# Minibinder mutations against the ribonuclease VapC

The target was the bacterial ribonuclease VapC.

Target sequence: MILVDTSVWIDHLRTSSLVLTQLLEEDRVLTHPFVLGELMLSGLVNREEILDLLEALPRAVHASHEEASQVVRRWSLDDRGVGWVDTHLLAATLLSEAQLWTHDKRLKAVSADAKIAFEERSS

Starting minibinder: MSRREELRERIREYLRRYFPGITVEEVEAVVEYLEENSNISVIVNGDGSIRITPQSELIIYLVAKRLLRRRRRRRRRRRGGGRRRRR

Predicted structure:
Amino acid sequence: MILVDTSVWIDHLRTSSLVLTQLLEEDRVLTHPFVLGELMLSGLVNREEILDLLEALPRAVHASHEEASQVVRRWSLDDRGVGWVDTHLLAATLLSEAQLWTHDKRLKAVSADAKIAFEERSS
Amino acid sequence: MSRREELRERIREYLRRYFPGITVEEVEAVVEYLEENSNISVIVNGDGSIRITPQSELIIYLVAKRLLRRRRRRRRRRRGGGRRRRR
């Protein structure tokens, strides 16, 4: 299972990704409430219809505040330039035994250090 | 052909490409649902042909996936007990 970050969704909505389409076909895509929330705040055309359809996809395990706080401490996230949403995505990925797919360089570096980064060119 | 009919044909082409084994009946059911329930946007190419925007492609994909899962599960349930039968 692959938790797909907001940056990847936005890039797919600008230019369709064959990798993301294949993951959707294979039922390997996880969503997260915070990713859907960030998409809600974006300037998407047909935003409400897209969000309604994405709500039907499987969700990653939702981390508690304490679980997300443990991830901050475990990986020293306070000085790596990642935000609270990013922290929750890392925690949810770990709890779901999944991989995290992001186009954000800082979040990608952290996910690689945690050995949970999805690499779209690894085939 | 009208712009509406061009769009329907682009949707049919998309469905055939991304849903292997899709039937003519299933294609038409998805096209009809999309016309009634979704806003599908297009880009007009330099030669006057149209293509579906990436946003609308995602809508088509997710709608089709949802509709086809419901239909195929119902057919599997009617064939029924085969999952539990051993060779």

All structures and effects on binding were computed rather than measured.

## Round 1: p.Glu57Lys + p.Gly82His

Binder Glu57, in helix 3, hydrogen-bonded to target Ser16, while loop residue Gly82 had no persistent target contact. Predicted binding was essentially unchanged, and the starting design remained the baseline. Lys57 only grazed target Ser16 and His82 made no lasting contact, suggesting that the hydrogen bond contributed little.

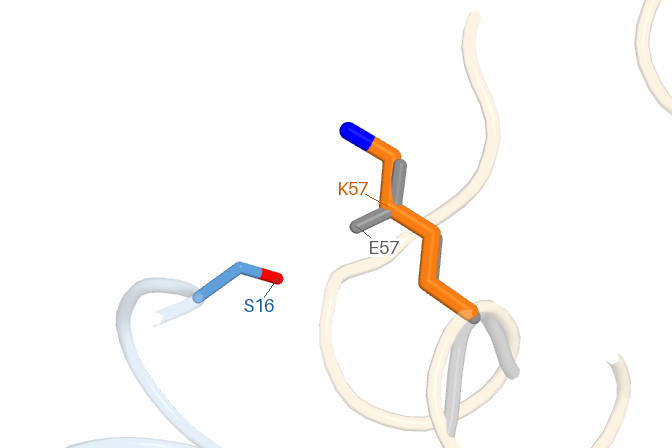
p.Glu57Lys beside target Ser16, with the old side chain in gray, the new one in orange and target residues in blue. Each close-up shows one of several predicted models, with close polar atoms joined by dashes; the text counts only contacts that most of the models share.

## Round 2: p.Gln55Glu + p.Leu62Phe

In binder helix 3, Gln55 rested against target Leu13 and Ile50, and Leu62 against target Leu53. The variant ranked far lower and was dropped. It could not be placed reliably on the target, so this round alone did not distinguish the effect of the added charge from that of the larger ring.

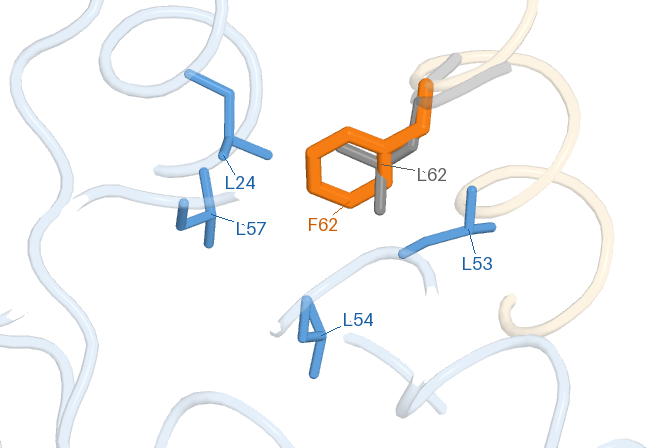
p.Leu62Phe with target Leu24, Leu53, Leu54 and Leu57.

## Round 3: p.Gln55Glu + p.Arg66Gln

Binder Gln55 contacted target Leu13 and Ile50, while Arg66, farther along helix 3, brushed target Asp52 and Leu53. The pair was predicted to boost binding and became the baseline.

Glu55 kept the earlier contacts, added target Leu44 and Val45, and hydrogen-bonded to the backbone of target Val45 and Asn46. Gln66 lay loosely by target Leu53 and Ala56, and binder Asn39 gained a hydrogen bond to target Asn46. A carboxylate is well suited to accepting bonds from a loop's backbone amides, which may explain the gain, although neither mutation was tested alone. The result also cast suspicion on Phe62 in round 2.

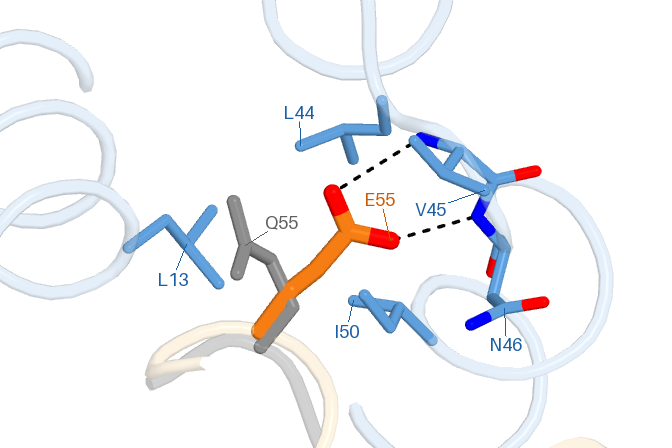
p.Gln55Glu with target Leu13, Leu44, Val45, Asn46 and Ile50.

## Round 4: p.Gln66Trp + p.Arg69Lys

Binder Gln66 made marginal contact with target Leu53 and Ala56, and binder Arg69 formed a salt bridge with target Asp27. This design was expected to be a weaker binder and was set aside. Neither new side chain stayed in contact with the target. Lysine preserves the charge but is shorter than arginine, so the lost salt bridge was a plausible cause, though a cost from Trp66 could not be excluded.

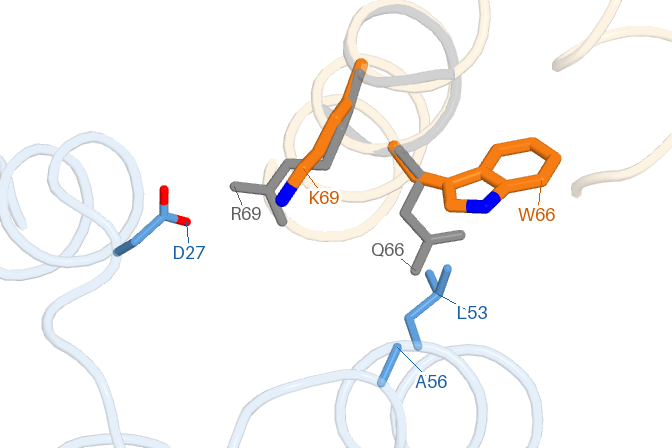
p.Gln66Trp + p.Arg69Lys with target Asp27, Leu53 and Ala56.

## Round 5: p.Tyr61Phe

Binder Tyr61, in helix 3, lay against target Thr21 and Leu24 and hydrogen-bonded to the backbone of target Glu25. With the hydroxyl removed, predicted binding was improved, and the mutation joined the baseline.

Phe61 packed against all of these target residues, while binder Lys65 lost its hydrogen bond to the backbone of target Leu24. The site apparently valued nonpolar packing more than the hydroxyl, whose bond may not have repaid the cost of shedding water.

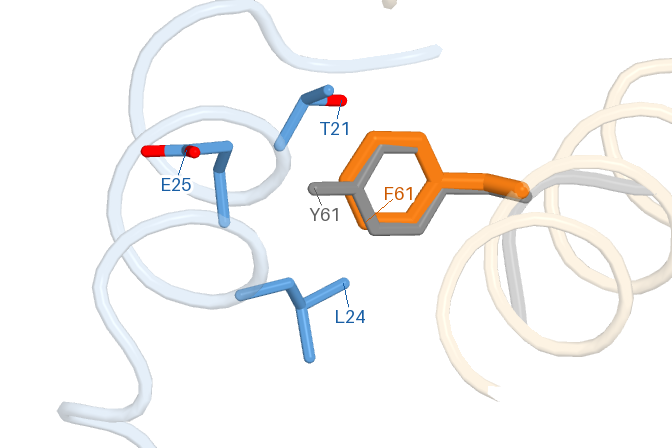
p.Tyr61Phe with target Thr21, Leu24 and Glu25.

## Round 6: p.Asn39Asp

Binder loop residue Asn39 made backbone hydrogen bonds with target Asn46 and Glu49, and also bonded to Asn46 through a side chain. The variant ranked level with the baseline and was not adopted. Asp39 retained only the backbone bond to target Asn46, implying that the other links were individually dispensable or their loss was offset.

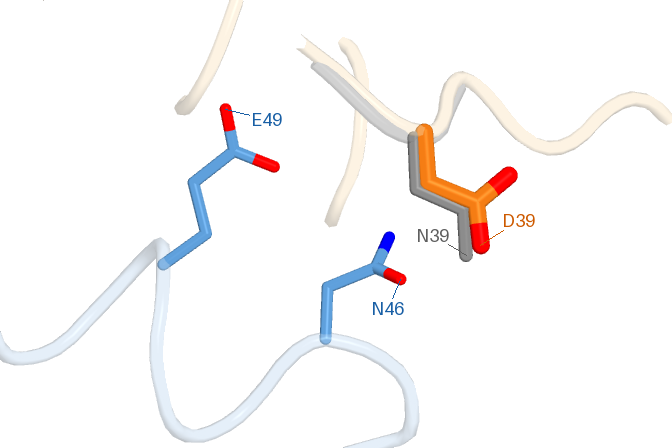
p.Asn39Asp with target Asn46 and Glu49.

## Round 7: p.Val63Thr

Binder Val63, in helix 3, sat against target Leu53. Predicted binding was about the same, so valine stayed. Thr63 only skimmed that leucine. Threonine resembles valine in shape but replaces a methyl with a hydroxyl, and tolerance of this change suggested a peripheral hydrophobic contact.

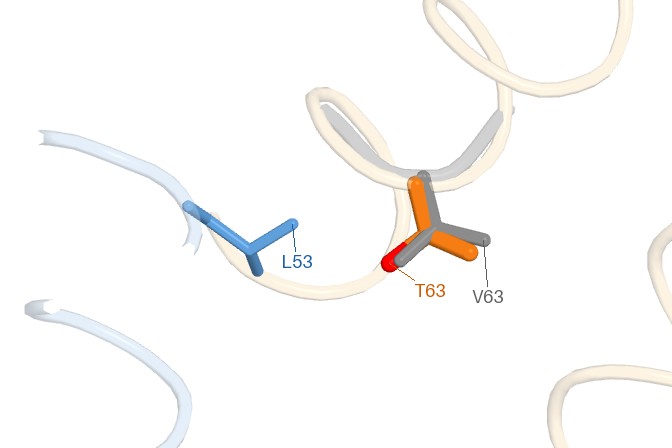
p.Val63Thr beside target Leu53.

## Round 8: p.Glu57Arg + p.Lys65Glu

Binder Glu57 hydrogen-bonded to target Ser16. Binder Lys65 leaned on target Glu25, bonded to its backbone and formed a salt bridge with target Asp27. Reversing both charges was predicted to diminish binding sharply, and the baseline stood.

No dependable binding mode emerged. Because position 57 had tolerated a positive charge in round 1, the likelier cause was Glu65, which would face the acidic target residues Glu25 and Asp27.

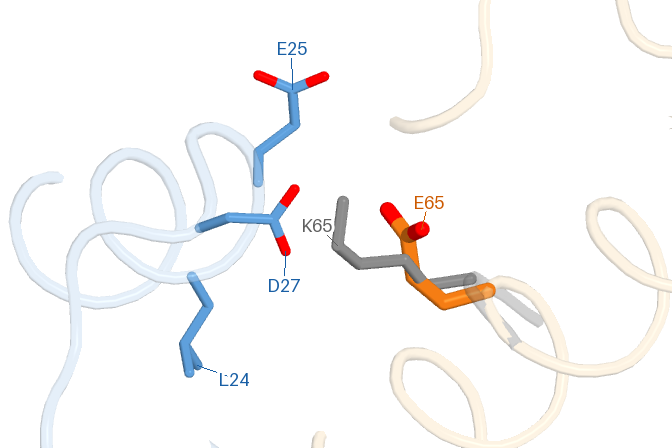
p.Lys65Glu, overlaid on the earlier design's pose, with target Leu24, Glu25 and Asp27.

## Round 9: p.Phe61Glu + p.Lys65Arg

Binder Phe61 covered target Thr21, Leu24 and Glu25, while binder Lys65 engaged target Glu25 and Asp27. The combination ranked far worse and was discarded.

Glu61 hydrogen-bonded to target His12 and Thr21 but no longer packed against Leu24 or Glu25. Arg65 kept the salt bridge, exchanging its contacts with target Glu25 for one with target Leu57. Contacts shifted elsewhere too: binder Leu62 reached target Leu54 and Leu57, and binder Asn39 lost its backbone bond to target Asn46. Putting a charge in place of the ring on a partly nonpolar surface was probably costly, although the mutations were not separated.

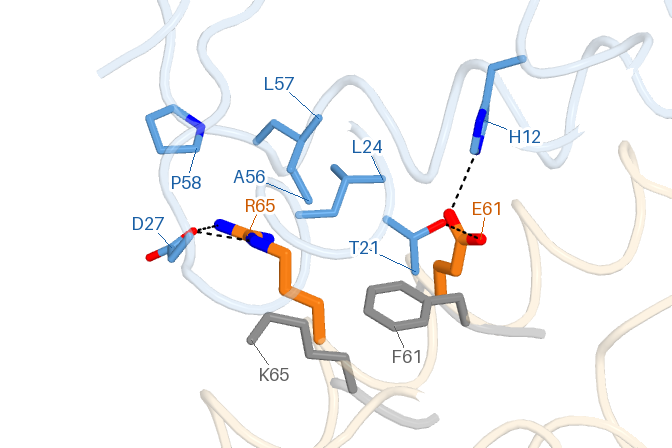
p.Phe61Glu + p.Lys65Arg with target residues including His12, Thr21, Leu24, Asp27 and Leu57.

## Round 10: p.Leu62Phe

Binder Leu62 packed against target Leu53. With phenylalanine as the only change, the design was expected to be a much weaker binder and was not kept.

Phe62 reached target Leu24, Leu53, Leu54 and Leu57, but binder Val63 lost its contact with target Leu53. The ring may have been too bulky for the helix to seat properly, despite touching more of the target. This mutation could also have accounted for round 2.

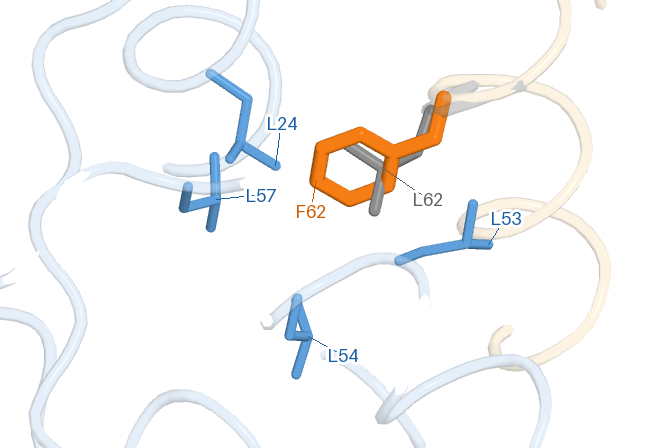
p.Leu62Phe with target Leu24, Leu53, Leu54 and Leu57.

## Round 11: p.Tyr18Glu + p.Leu58Phe

Binder Tyr18, in helix 1, rested on target Thr21, and Leu58, in helix 3, nestled against target Trp9, His12 and Leu13. Predicted binding was greatly reduced, leaving the baseline in place.

Glu18 brought a negative charge close to target Glu25. Phe58 extended its contacts to target Leu24, Ile50 and Leu54, while binder Lys65 lost its bond to the backbone of target Glu25. Charge repulsion, crowding by the ring or both could have been responsible.

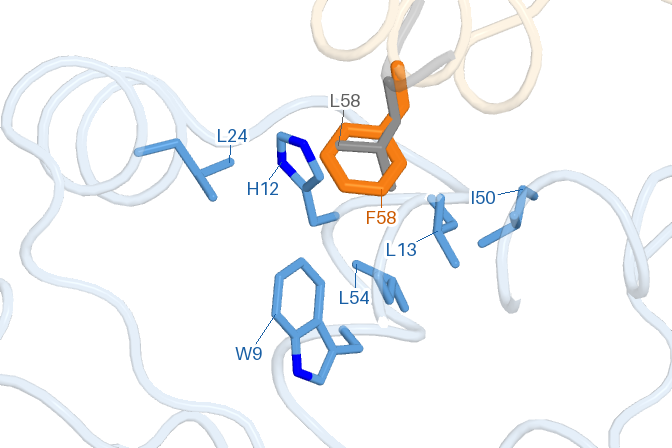
p.Leu58Phe with target Trp9, His12, Leu13, Leu24, Ile50 and Leu54.

## Round 12: p.Leu58Trp

Binder Leu58, in contact with target Trp9, His12 and Leu13, was replaced by tryptophan. The variant ranked far below the baseline and was abandoned. Its placement on the target was uncertain, so no new contacts could be assigned. The indole ring probably exceeded the available space, consistent with crowding by Phe58 in round 11.

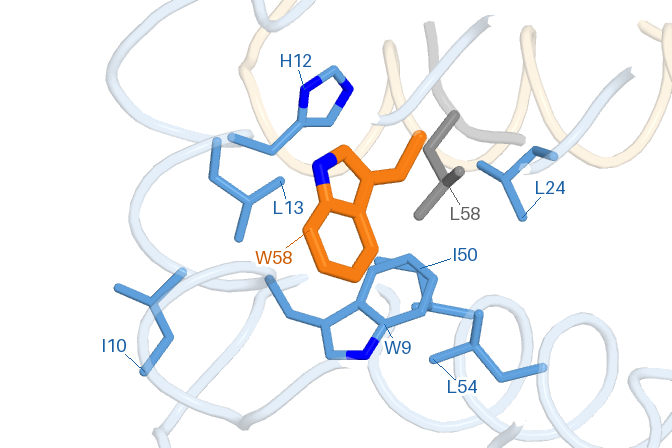
p.Leu58Trp with target residues including Trp9, His12, Leu13, Leu24 and Ile50.

## Round 13: p.Leu58Thr

Threonine was substituted for binder Leu58 at the same site by target Trp9, His12 and Leu13. Predicted binding was effectively unchanged, and leucine was retained.

Thr58 lost target Trp9 but still touched His12 and Leu13 and hydrogen-bonded to His12. Binder Glu55 gained a backbone-to-backbone bond with target Leu13, and binder Leu62 reached target Leu24. These additions may have offset the lost packing. Size seemed to constrain position 58 more than polarity did.

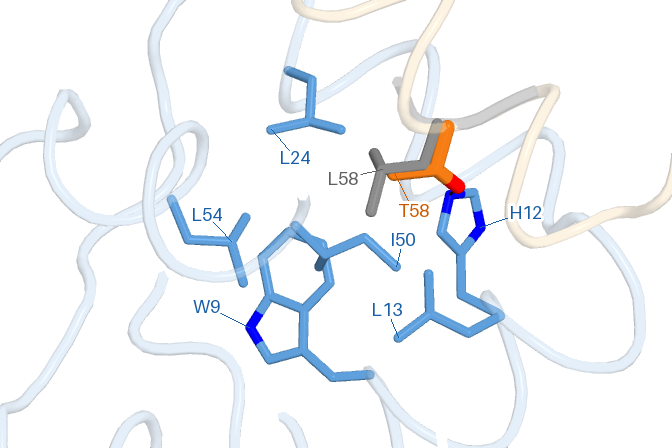
p.Leu58Thr with target residues including Trp9, His12, Leu13 and Leu24.

## Round 14: p.Ser41Asn + p.Pro54Gly

Binder loop residue Ser41 grazed target Val45 and Asn46, while Pro54, in helix 3, lay against target Leu13, Arg14 and Thr15. The design ranked higher and became the new baseline.

Asn41 hydrogen-bonded to target Asn46, and Gly54 kept only faint contact with target Leu13. Hydrogen bonds were lost between binder Asn39 and target Asn46, binder Glu57 and target Ser16, and binder Lys65 and target Glu25. The longer reach of asparagine or the room freed by glycine may have helped, but the contacts did not fully explain the gain.

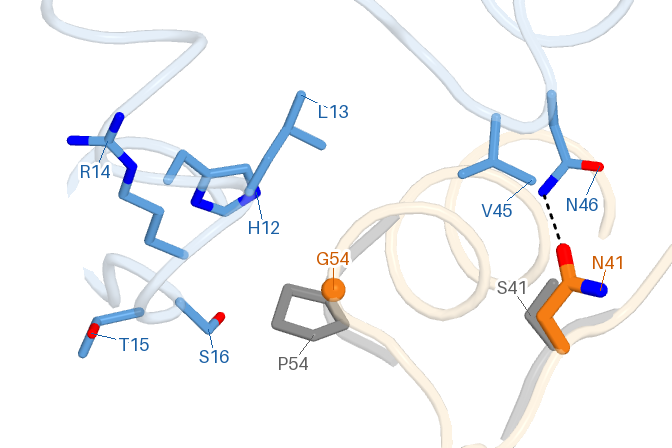
p.Ser41Asn + p.Pro54Gly with target residues including Leu13, Arg14, Thr15, Val45 and Asn46.

## Round 15: p.Glu35Met + p.Arg79Phe

Neither binder Glu35, in helix 2, nor Arg79, in helix 3, had a stable target contact. The variant ranked on a par with the baseline and was not carried forward. Both replacements also stayed clear of the target, so the added hydrophobic surface presumably had nothing to bind.

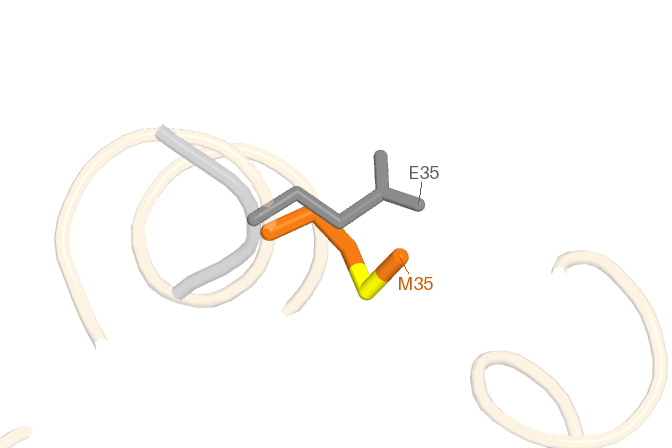
p.Glu35Met, with no target residue near enough to be drawn.

## Round 16: p.Glu55Asp + p.Gln66Asn

Binder Glu55 contacted target Leu13, Leu44, Val45 and Ile50 and bonded to the backbone of target Val45 and Asn46. Binder Gln66 brushed target Leu53 and Ala56. Shortening both side chains was predicted to diminish binding greatly, and neither mutation was kept.

Asp55 touched target Val45 and hydrogen-bonded to Asn46, but lost the backbone bonds and the remaining packing. Asn66 stayed marginal. Binder Asn41 lost its bond to target Asn46, although binder Asn39 and Glu57 recovered theirs. Aspartate was probably too short to reach into the target loop, making position 55 the likelier source of the loss.

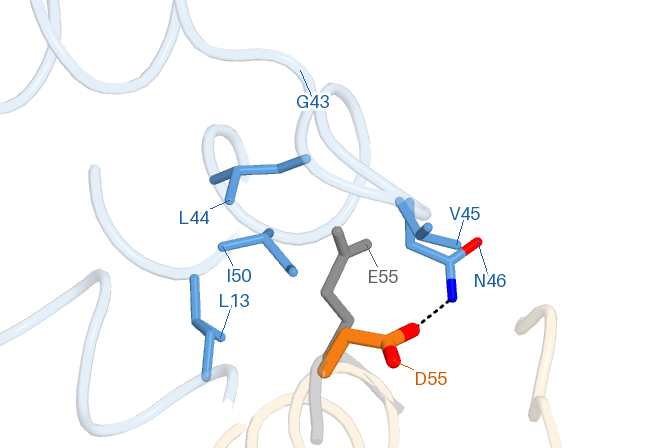
p.Glu55Asp with target Leu13, Gly43, Leu44, Val45, Asn46 and Ile50.

## Round 17: p.Asn37Tyr + p.Gly54Ile

Binder Asn37, in helix 2, lightly touched target Glu49, as binder Gly54 did target Leu13. Predicted binding was reduced, and the baseline was kept.

Tyr37 remained peripheral, while Ile54 packed against target Leu13 and Thr15. Binder Glu55 lost contact with target Leu13 and Leu44, and binder Asn39 displaced Asn41 as a partner of target Asn46. Bulk at position 54 may have disturbed the neighboring glutamate, though its effect was not isolated.

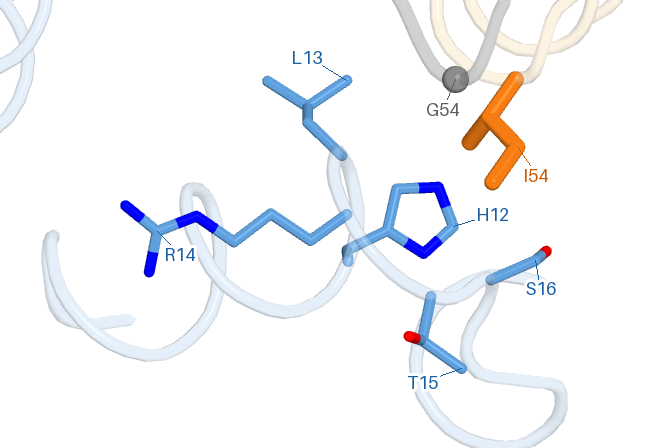
p.Gly54Ile with target His12, Leu13, Arg14, Thr15 and Ser16.

## Round 18: p.Leu62Pro

Binder Leu62 met target Leu53 from within helix 3. The proline variant ranked far lower and was rejected. No credible arrangement on the target was found. Proline cannot donate a backbone hydrogen bond, and it probably distorted the helix that carried most of the interface.

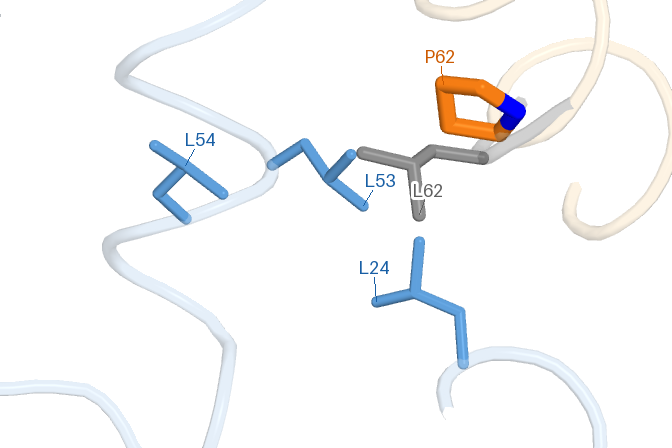
p.Leu62Pro with target Leu24, Leu53 and Leu54.

## Final design and target preferences

The best design came from round 14 and carried p.Ser41Asn + p.Pro54Gly + p.Gln55Glu + p.Tyr61Phe + p.Arg66Gln. It was expected to be a much stronger binder than the starting design, and its interface was predicted with confidence.

Final sequence: MSRREELRERIREYLRRYFPGITVEEVEAVVEYLEENSNINVIVNGDGSIRITGESELIIFLVAKQLLRRRRRRRRRRRGGGRRRRR

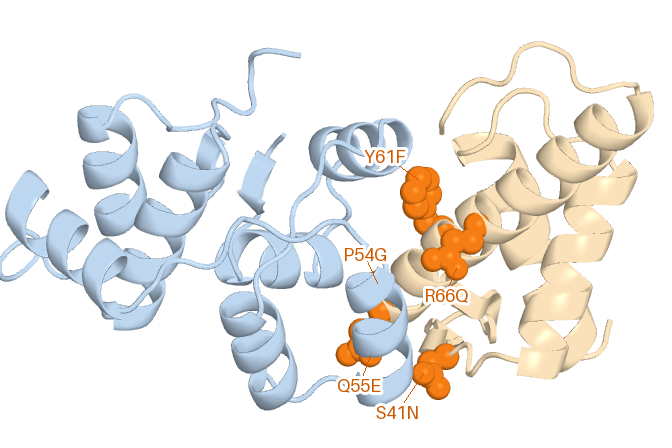
The final complex, with the target in pale blue, the binder in pale orange and side chains that differ from the start as orange spheres.

The predictions favored an intact binder helix 3 with a closely fitting nonpolar face: Leu58 against target Trp9 and Leu13, Phe61 against target Thr21, Leu24 and Glu25, and Leu62 against target Leu53. Threonine was tolerated at positions 58 and 63. Binder Ile59, never varied, contacted target Asn46, Glu49, Ile50 and Leu53, and binder Tyr18 rested on target Thr21.

Polar contacts flanked this face, and their support came largely from paired mutations. On one side, the predictions favored binder Glu55, long enough to reach the backbone of target Val45 and Asn46, together with Gly54 and Asn41, while binder Ser38 and Asn39 bonded to target Glu49. On the other, they favored positively charged binder Lys65 and Arg69 opposite target Asp27.

The predictions disfavored aromatic rings at binder positions 58 and 62 and proline at 62. They also disfavored designs with acidic residues at binder positions 18, 61 or 65, near target Glu25 and Asp27, a shortened side chain at 55, or isoleucine at 54. Overall, they rewarded side chains of matching size and charge over those that simply touched more of the target.